Designing a minibinder against an Acinetobacter immunity protein 63 domain

The starting design is a helical minibinder of 83 residues, modelled against the Immunity protein 63 domain-containing protein from Acinetobacter. Its second helix lies along the target's helices, its fourth reaches from a patch of strands to an aromatic surface, and its first adds hydrophobic contact at one edge.

Target sequence: MLTFSEIQAKVDQICEKIGLEKKRVWPAVQNDGAPYVLIHENKYWYISEERGEVVFEKTTKDFEELLYWIMDDFISSYSFDFELKNRTRGQDFRRIAFSKQIELFGLINDEWKVKKENKIKKVLEIAPFVDI

Starting binder: MTKEEEEKYKEIFKKIKDMEREEQKDVLMGVIEDIYAKEGMSEEELIKDINKLLNEFKKHKEVDYVVKLFKKALKRLLKRRKK

The two are predicted to dock like this:
Amino acid sequence: MLTFSEIQAKVDQICEKIGLEKKRVWPAVQNDGAPYVLIHENKYWYISEERGEVVFEKTTKDFEELLYWIMDDFISSYSFDFELKNRTRGQDFRRIAFSKQIELFGLINDEWKVKKENKIKKVLEIAPFVDI
Amino acid sequence: MTKEEEEKYKEIFKKIKDMEREEQKDVLMGVIEDIYAKEGMSEEELIKDINKLLNEFKKHKEVDYVVKLFKKALKRLLKRRKK
């Protein structure tokens, strides 16, 4: 099991590698929806709470899976902000955001890129892009 | 929003209830894009339609989490609109 300090260091290394601004991995509830990490009972816990209510709660023994979840949050936040700054009129905003997510995951490694592509594929099967 | 569109969105919500939270959010953003794509819709009408869908979700206790994600997606979309 890694310590919280080691988790932060690994996340910082990934952010530097892909050109993202380093962001704090929270060790305690922020109550604004920002995810936080607990290390408890030989598991990593990844939790989001907002206004006293749990938004999601995930757990794993696999450090690589925890890193994926943390980076998925950082990449998603960046990618939608990138879309907002690079808006294309009449286009589903997810097009630019999803493309940026795939690009950034690809800078980390091919396995995570493919994993994200597969998740996006499932999303689009249910909610295809809508341009107007 | 038409009755047919409302039933379409309800079916989507049933399909995603067992998906991971990030994918649920991505689908819900797509639903909001679909609603927003209606021509001539004012901000007031968009909010009214979204609230109608949220009220239908509240009738299904198992989707309270999805309601929160929907509100976040709506807030993001409203930030993109020009005054």

Every structure and outcome here comes from computer prediction, with nothing measured in an assay. Each mutant is compared with the parent, meaning the best design so far, and its mutations are dropped unless it becomes the new parent. Residues belong to the binder unless marked as the target's.

1. What happens with E23K in helix 2 and R76Q in helix 4? The mutant is predicted to bind far worse. In the parent, E23 forms a salt bridge with target K119 and touches V123, while R76 rests on target F80 and F93. The mutant cannot be placed reliably, so its contacts are unknown. A lysine facing target K119 could be repelled, but either mutation may be responsible.

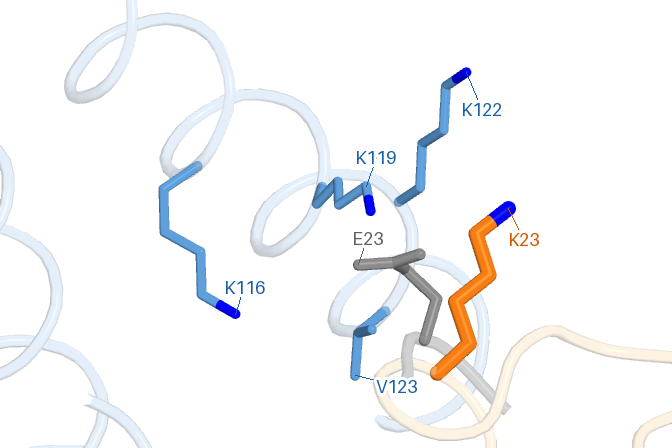
E23K beside target K116, K119, K122 and V123, with the old side chain gray, the new one orange and target residues blue. In every panel, a dashed line is a polar contact in that particular model; the text follows the consensus of the predictions, so the two can differ.

2. How does the binder take D34Y in helix 2 with L69V in helix 4? Predicted binding is reduced. Y34 lies against target V130, which D34 only grazed, and E23 gains a salt bridge to target K116. Position 69 has no lasting target contact with either side chain. These gains do not explain the decline, though the smaller valine might weaken the binder's own packing.

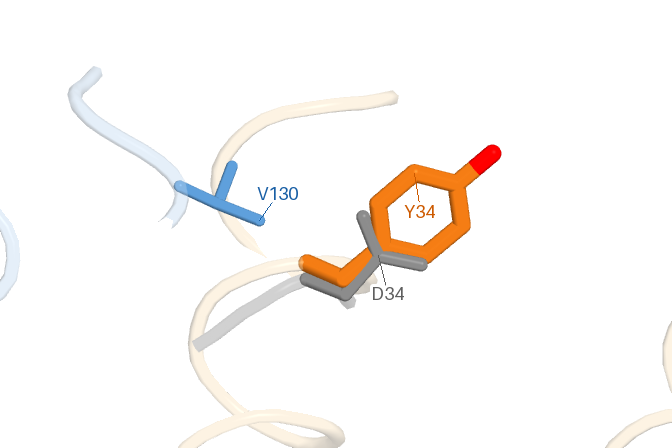
D34Y next to target V130.

3. What about D34L and A37R, both in helix 2? Together they are expected to hurt. L34 makes fuller contact with target V130. Where A37 brushed target V130 and I132, R37 leans on I132 and hydrogen bonds to the target's Q91 backbone. The binder shifts, however, and R80 loses its salt bridge to target E83. Added bulk here may disturb the fit elsewhere.

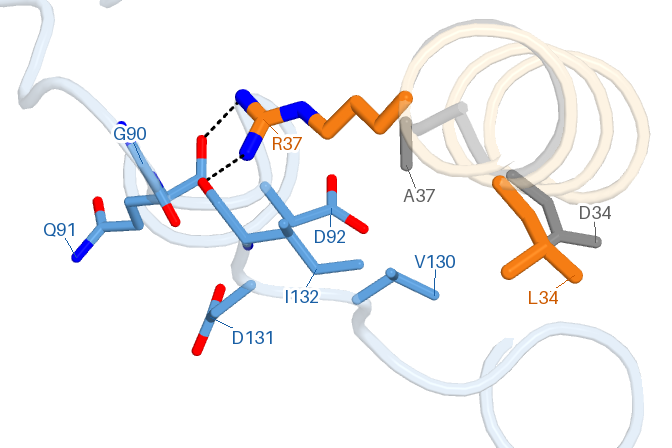
A37R and D34L near target Q91, V130 and I132.

4. Do R80E and K82R, late in helix 4, make a difference? Predicted binding is essentially unchanged, and the parent stays. R80 had a salt bridge to target E83, a backbone hydrogen bond to target R87 and contact with target L84 and F93. E80 keeps only L84, and position 82 stays off the target. The arginine's interactions therefore seem dispensable.

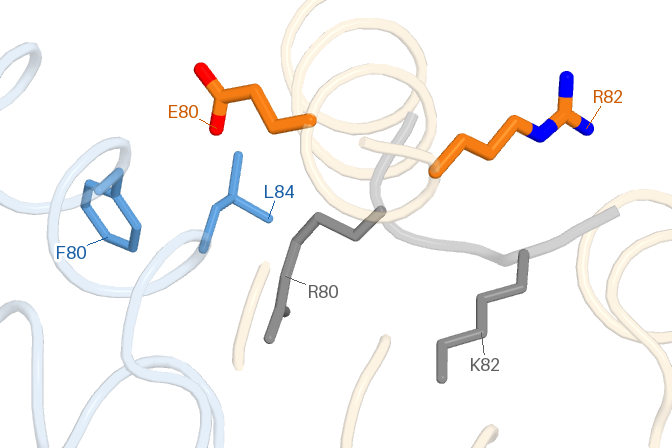
R80E and K82R with target F80 and L84, the old binder laid onto the new pose.

5. What comes of M29L in helix 2 with R80D in helix 4? This mutant is predicted to bind better and becomes the parent. L29 keeps methionine's contacts with target F80 and R94, though not F93 in this model. D80 gives up the arginine's interactions and only skims target L84 and R87. Leucine may fit the aromatic patch with less flexibility, and aspartate may suit the positive target R87, but neither is tested alone.

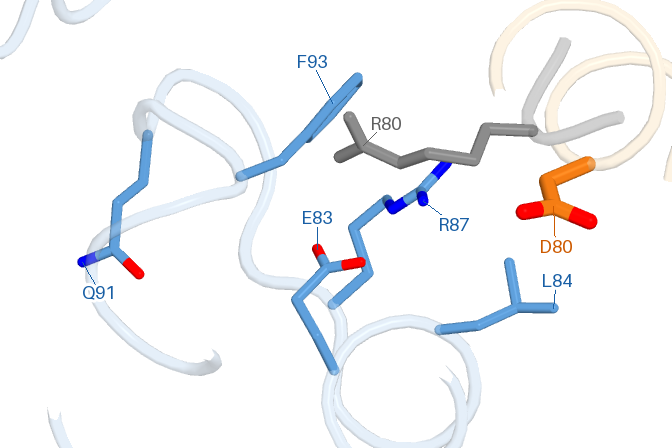
R80D among target E83, L84, R87, Q91 and F93.

6. How do R21H in helix 2 and the loop mutation E62N fare? They are predicted to boost binding, and both are carried forward. R21 touched target F56, and H21 covers V55 as well. N62 hydrogen bonds to target E53, where E62 made no lasting contact. D64 gains a salt bridge to target R51, while K68 and K72 lose theirs to target E53 and E50. A ring may suit the hydrophobic strand residues, and a neutral amide their acidic neighbors.

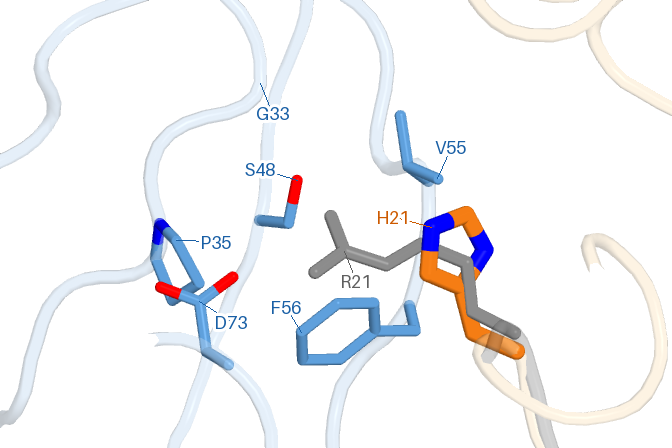
R21H beside target V55 and F56.

7. What follows from M19F, in the loop before helix 2, and G30Q within that helix? The pair is predicted to be severely damaging. F19 touches target K122 and I126, as methionine did. Q30 presses against target R94 and A127, which glycine hardly reached. The binder moves, parting I12 from target I126, L29 from target R94 and Y36 from target I132. Plausibly, position 30 has little room for a side chain.

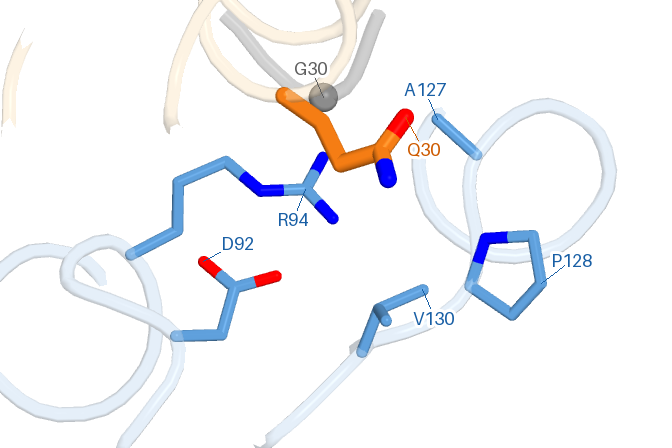
G30Q near target R94, A127 and V130.

8. What is the effect of K15E in helix 1 with E23P in helix 2? Predicted binding is sharply reduced. K15 only brushed target I126, but in this parent E23 forms salt bridges with target K116 and K119. The mutant has no dependable placement. Proline removes the charge and may distort the helix. Like the earlier lysine, it hints that the acid matters, though both came with a second mutation.

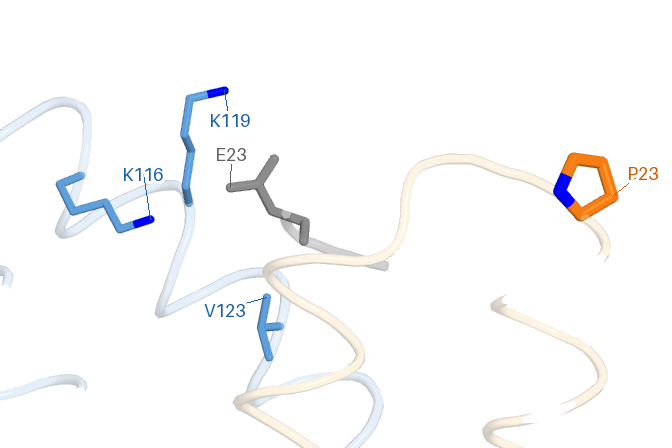
E23P with target K116, K119 and V123, the mutant laid onto the parent's pose.

9. Where do E33G in helix 2 and K75E in helix 4 lead? They are expected to hurt badly. Despite the nearby negative charge of target D92, E33 lay against D92 and F93 and hydrogen bonded to the F93 backbone. G33 scarcely reaches target F93, and salt bridges to target K58 and K116 disappear. Position 75 makes no lasting contact either way, so losing glutamate's reach and helix stability at 33 is the likelier cause.

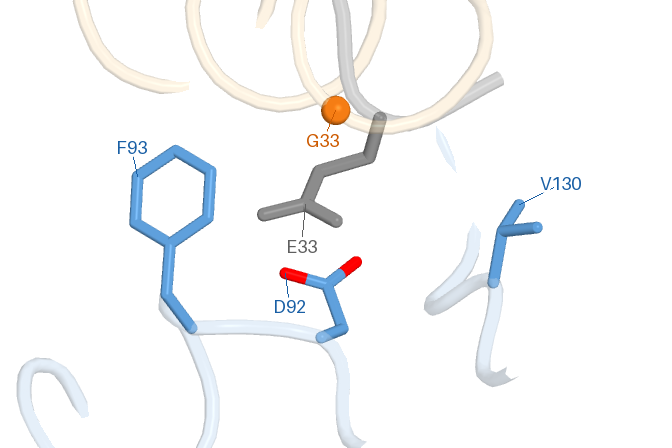
E33G beside target D92, F93 and V130.

10. How does the design respond to M19V in the loop and L77H in helix 4? It is predicted to bind worse. V19 keeps target I126 but no longer reaches K122. L77 rested on target F93, whereas H77 has no stable partner. I16 also leaves target I126, and E33 loses its hydrogen bond. Thinner hydrophobic contact at either site could account for the result.

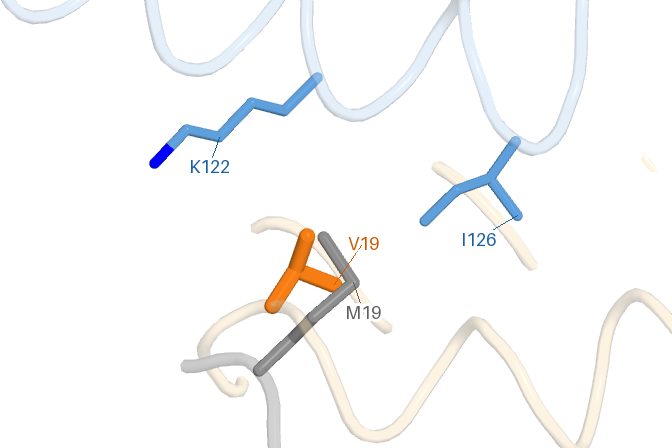
M19V with target K122 and I126.

11. What do L29Q and E33L do to helix 2? They are predicted to diminish binding greatly. L29 touched target F80, F93 and R94 in this parent, and Q29 retains only F80. L33 reaches target F80 and F93 but cannot make glutamate's hydrogen bond, and the binder shifts. This aromatic patch appears sensitive to where the polar and nonpolar side chains sit.

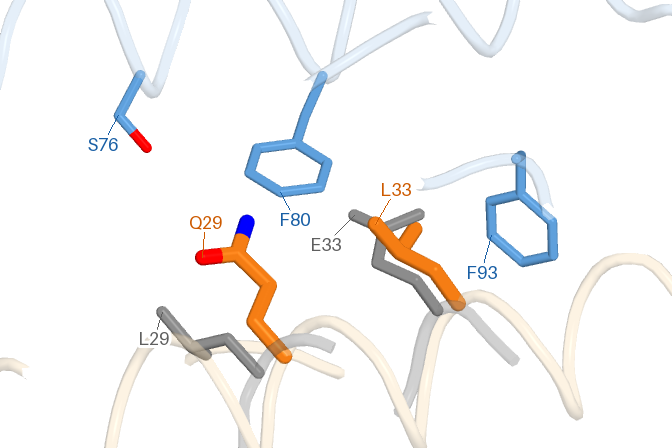
E33L and L29Q near target S76, F80 and F93, the old binder laid onto the new pose.

12. Does anything change with K68R in helix 4 and K83N at the binder's tail? Both are predicted to be tolerated, with no clear gain, so the parent stays. R68 preserves lysine's salt bridge to target E50 but drops its hydrogen bond to the target's D32 backbone. Position 83 grazes target R89 either way. Either positive side chain seems adequate at 68.

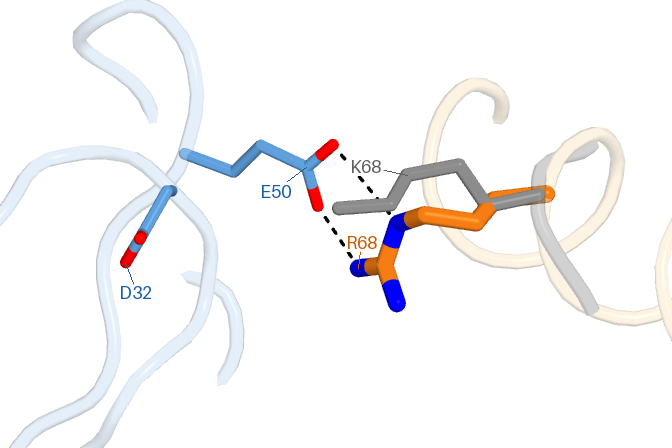
K68R with target D32 and E50.

13. What results from D26Q in helix 2 and D80S in helix 4? The mutant is predicted to bind much worse. Q26 keeps aspartate's contacts with target F98 and V123 and its backbone hydrogen bond with target R94, and adds target F80. D80, which in this parent forms a salt bridge with target R87 and a backbone hydrogen bond with target R89, gives way to a serine that holds neither. Removing acids near target arginines may be costly, although the start managed without one at 80.

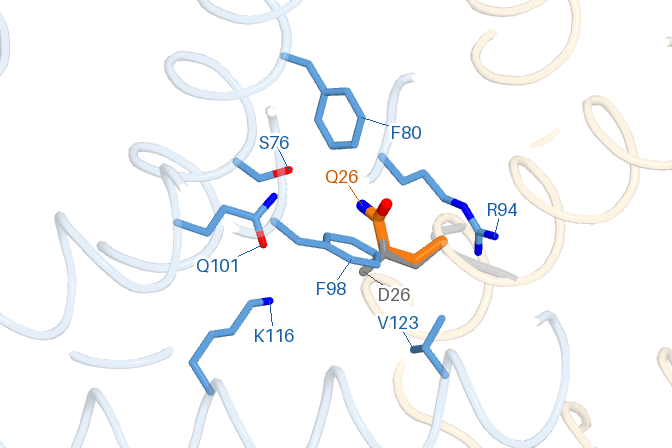
D26Q among target F80, R94, F98 and V123.

14. How do A37F in helix 2 and R81H in helix 4 turn out? Predicted binding is reduced. F37 settles against target V130 and I132, which alanine only skimmed, and position 81 stays out of contact. Meanwhile Y36 loses target I132, and D64 loses target R51. As with arginine at 37, a large side chain may gain local contact at its neighbors' expense.

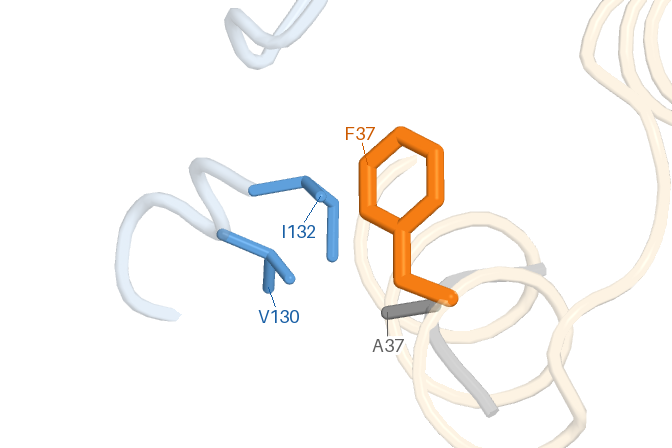
A37F against target V130 and I132.

15. What happens when helix 2 takes L29F and E33A? The pair is expected to hurt. F29 reaches the same target residues as leucine: F80, F93 and R94. A33 still touches target F93 but loses target D92 and the hydrogen bond, and salt bridges to target K116 and E50 also go. Every replacement of E33 has lost that bond, which suggests it is useful, though none was made alone.

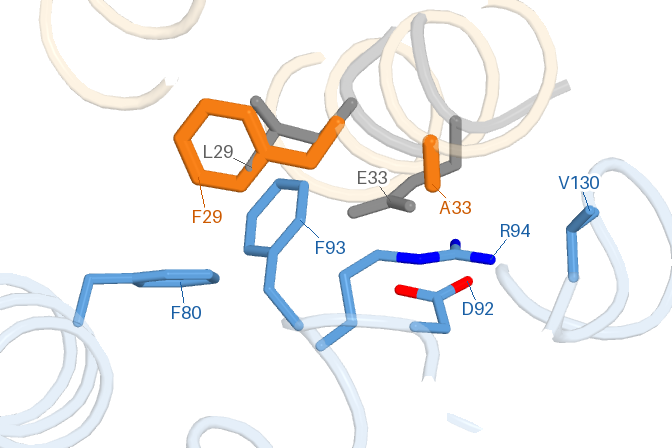
L29F and E33A near target F80, D92, F93 and R94.

16. What is the outcome of E39P, in the loop after helix 2, and D64P, early in helix 4? They are predicted to be advantageous, giving a new parent. Position 39 is off the interface before and after. D64 touched target E50 and formed a salt bridge with target R51, while P64 nestles against target R51 and E53. K25 gains a hydrogen bond to target S76. The prolines may stiffen the binder, and removing an acid near target E50 and E53 may also help.

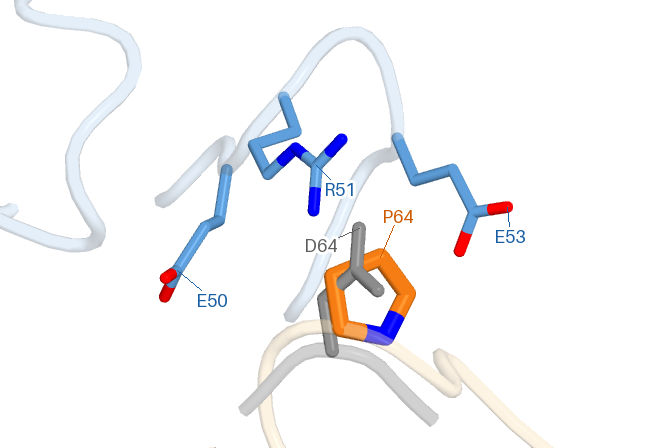
D64P beside target E50, R51 and E53.

17. How does the binder fare with G30N in helix 2 and R76M in helix 4? Predicted binding is greatly reduced. G30 sat lightly by target R94 and A127. R76 formed a salt bridge with target E83, hydrogen bonded to the target's F80 backbone and lay along target L84, R87 and F93. The mutant cannot be docked with confidence. Asparagine may crowd position 30, and methionine lacks arginine's charge and hydrogen bonding, so either could be the cause.

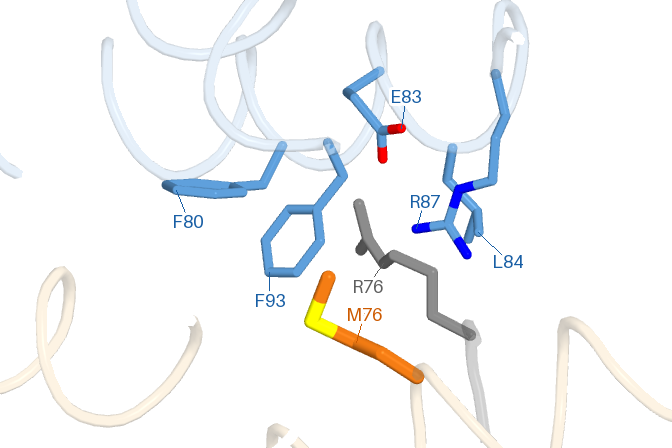
R76M among target F80, E83, L84, R87 and F93.

The best design overall is mutant 16, which carries R21H, M29L, E39P, E62N, D64P and R80D. It is predicted to bind far better than the start, and its interface is modelled with confidence.

Final binder: MTKEEEEKYKEIFKKIKDMEHEEQKDVLLGVIEDIYAKPGMSEEELIKDINKLLNEFKKHKNVPYVVKLFKKALKRLLKDRKK

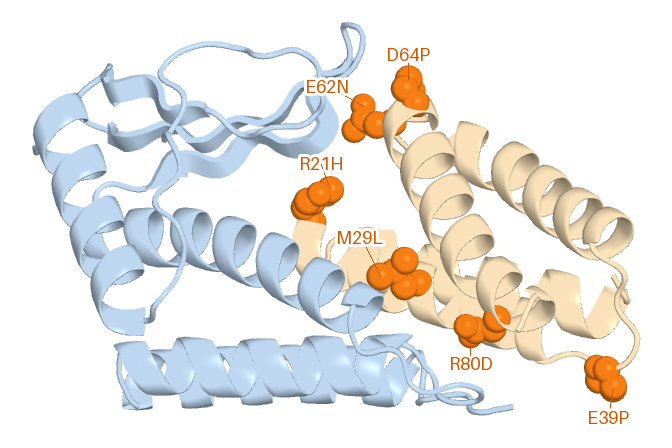
The final complex, with the target pale blue, the binder pale orange and side chains that differ from the start as orange spheres.

What does this target want from a binder? Because the mutations came in pairs, preferences at single positions are inferences. The predictions favor hydrophobic contact in two places: L29 and L77 on the target's aromatic patch of F80 and F93, and I12, I16, M19 and V27 around target I126. They also favor well-placed charges, with E23 facing target K119, D26 by target R94, E33 reaching the target's F93 backbone and R76 pairing with target E83. D80 suits target R87, though other charged side chains were workable there.

Along the target's strands, the predictions favor H21 on F56, a neutral N62 by V55, P64 against R51 and E53, and lysine or arginine at 68 for E50. Away from the interface, proline is accepted at 39. They disfavor replacing G30 with an amide side chain, adding bulk at 34 or 37, putting glutamine or phenylalanine at 29, and giving up E23, D26, E33 or R76. Extra contact with the target is often not enough to improve predicted binding, especially when it shifts the binder.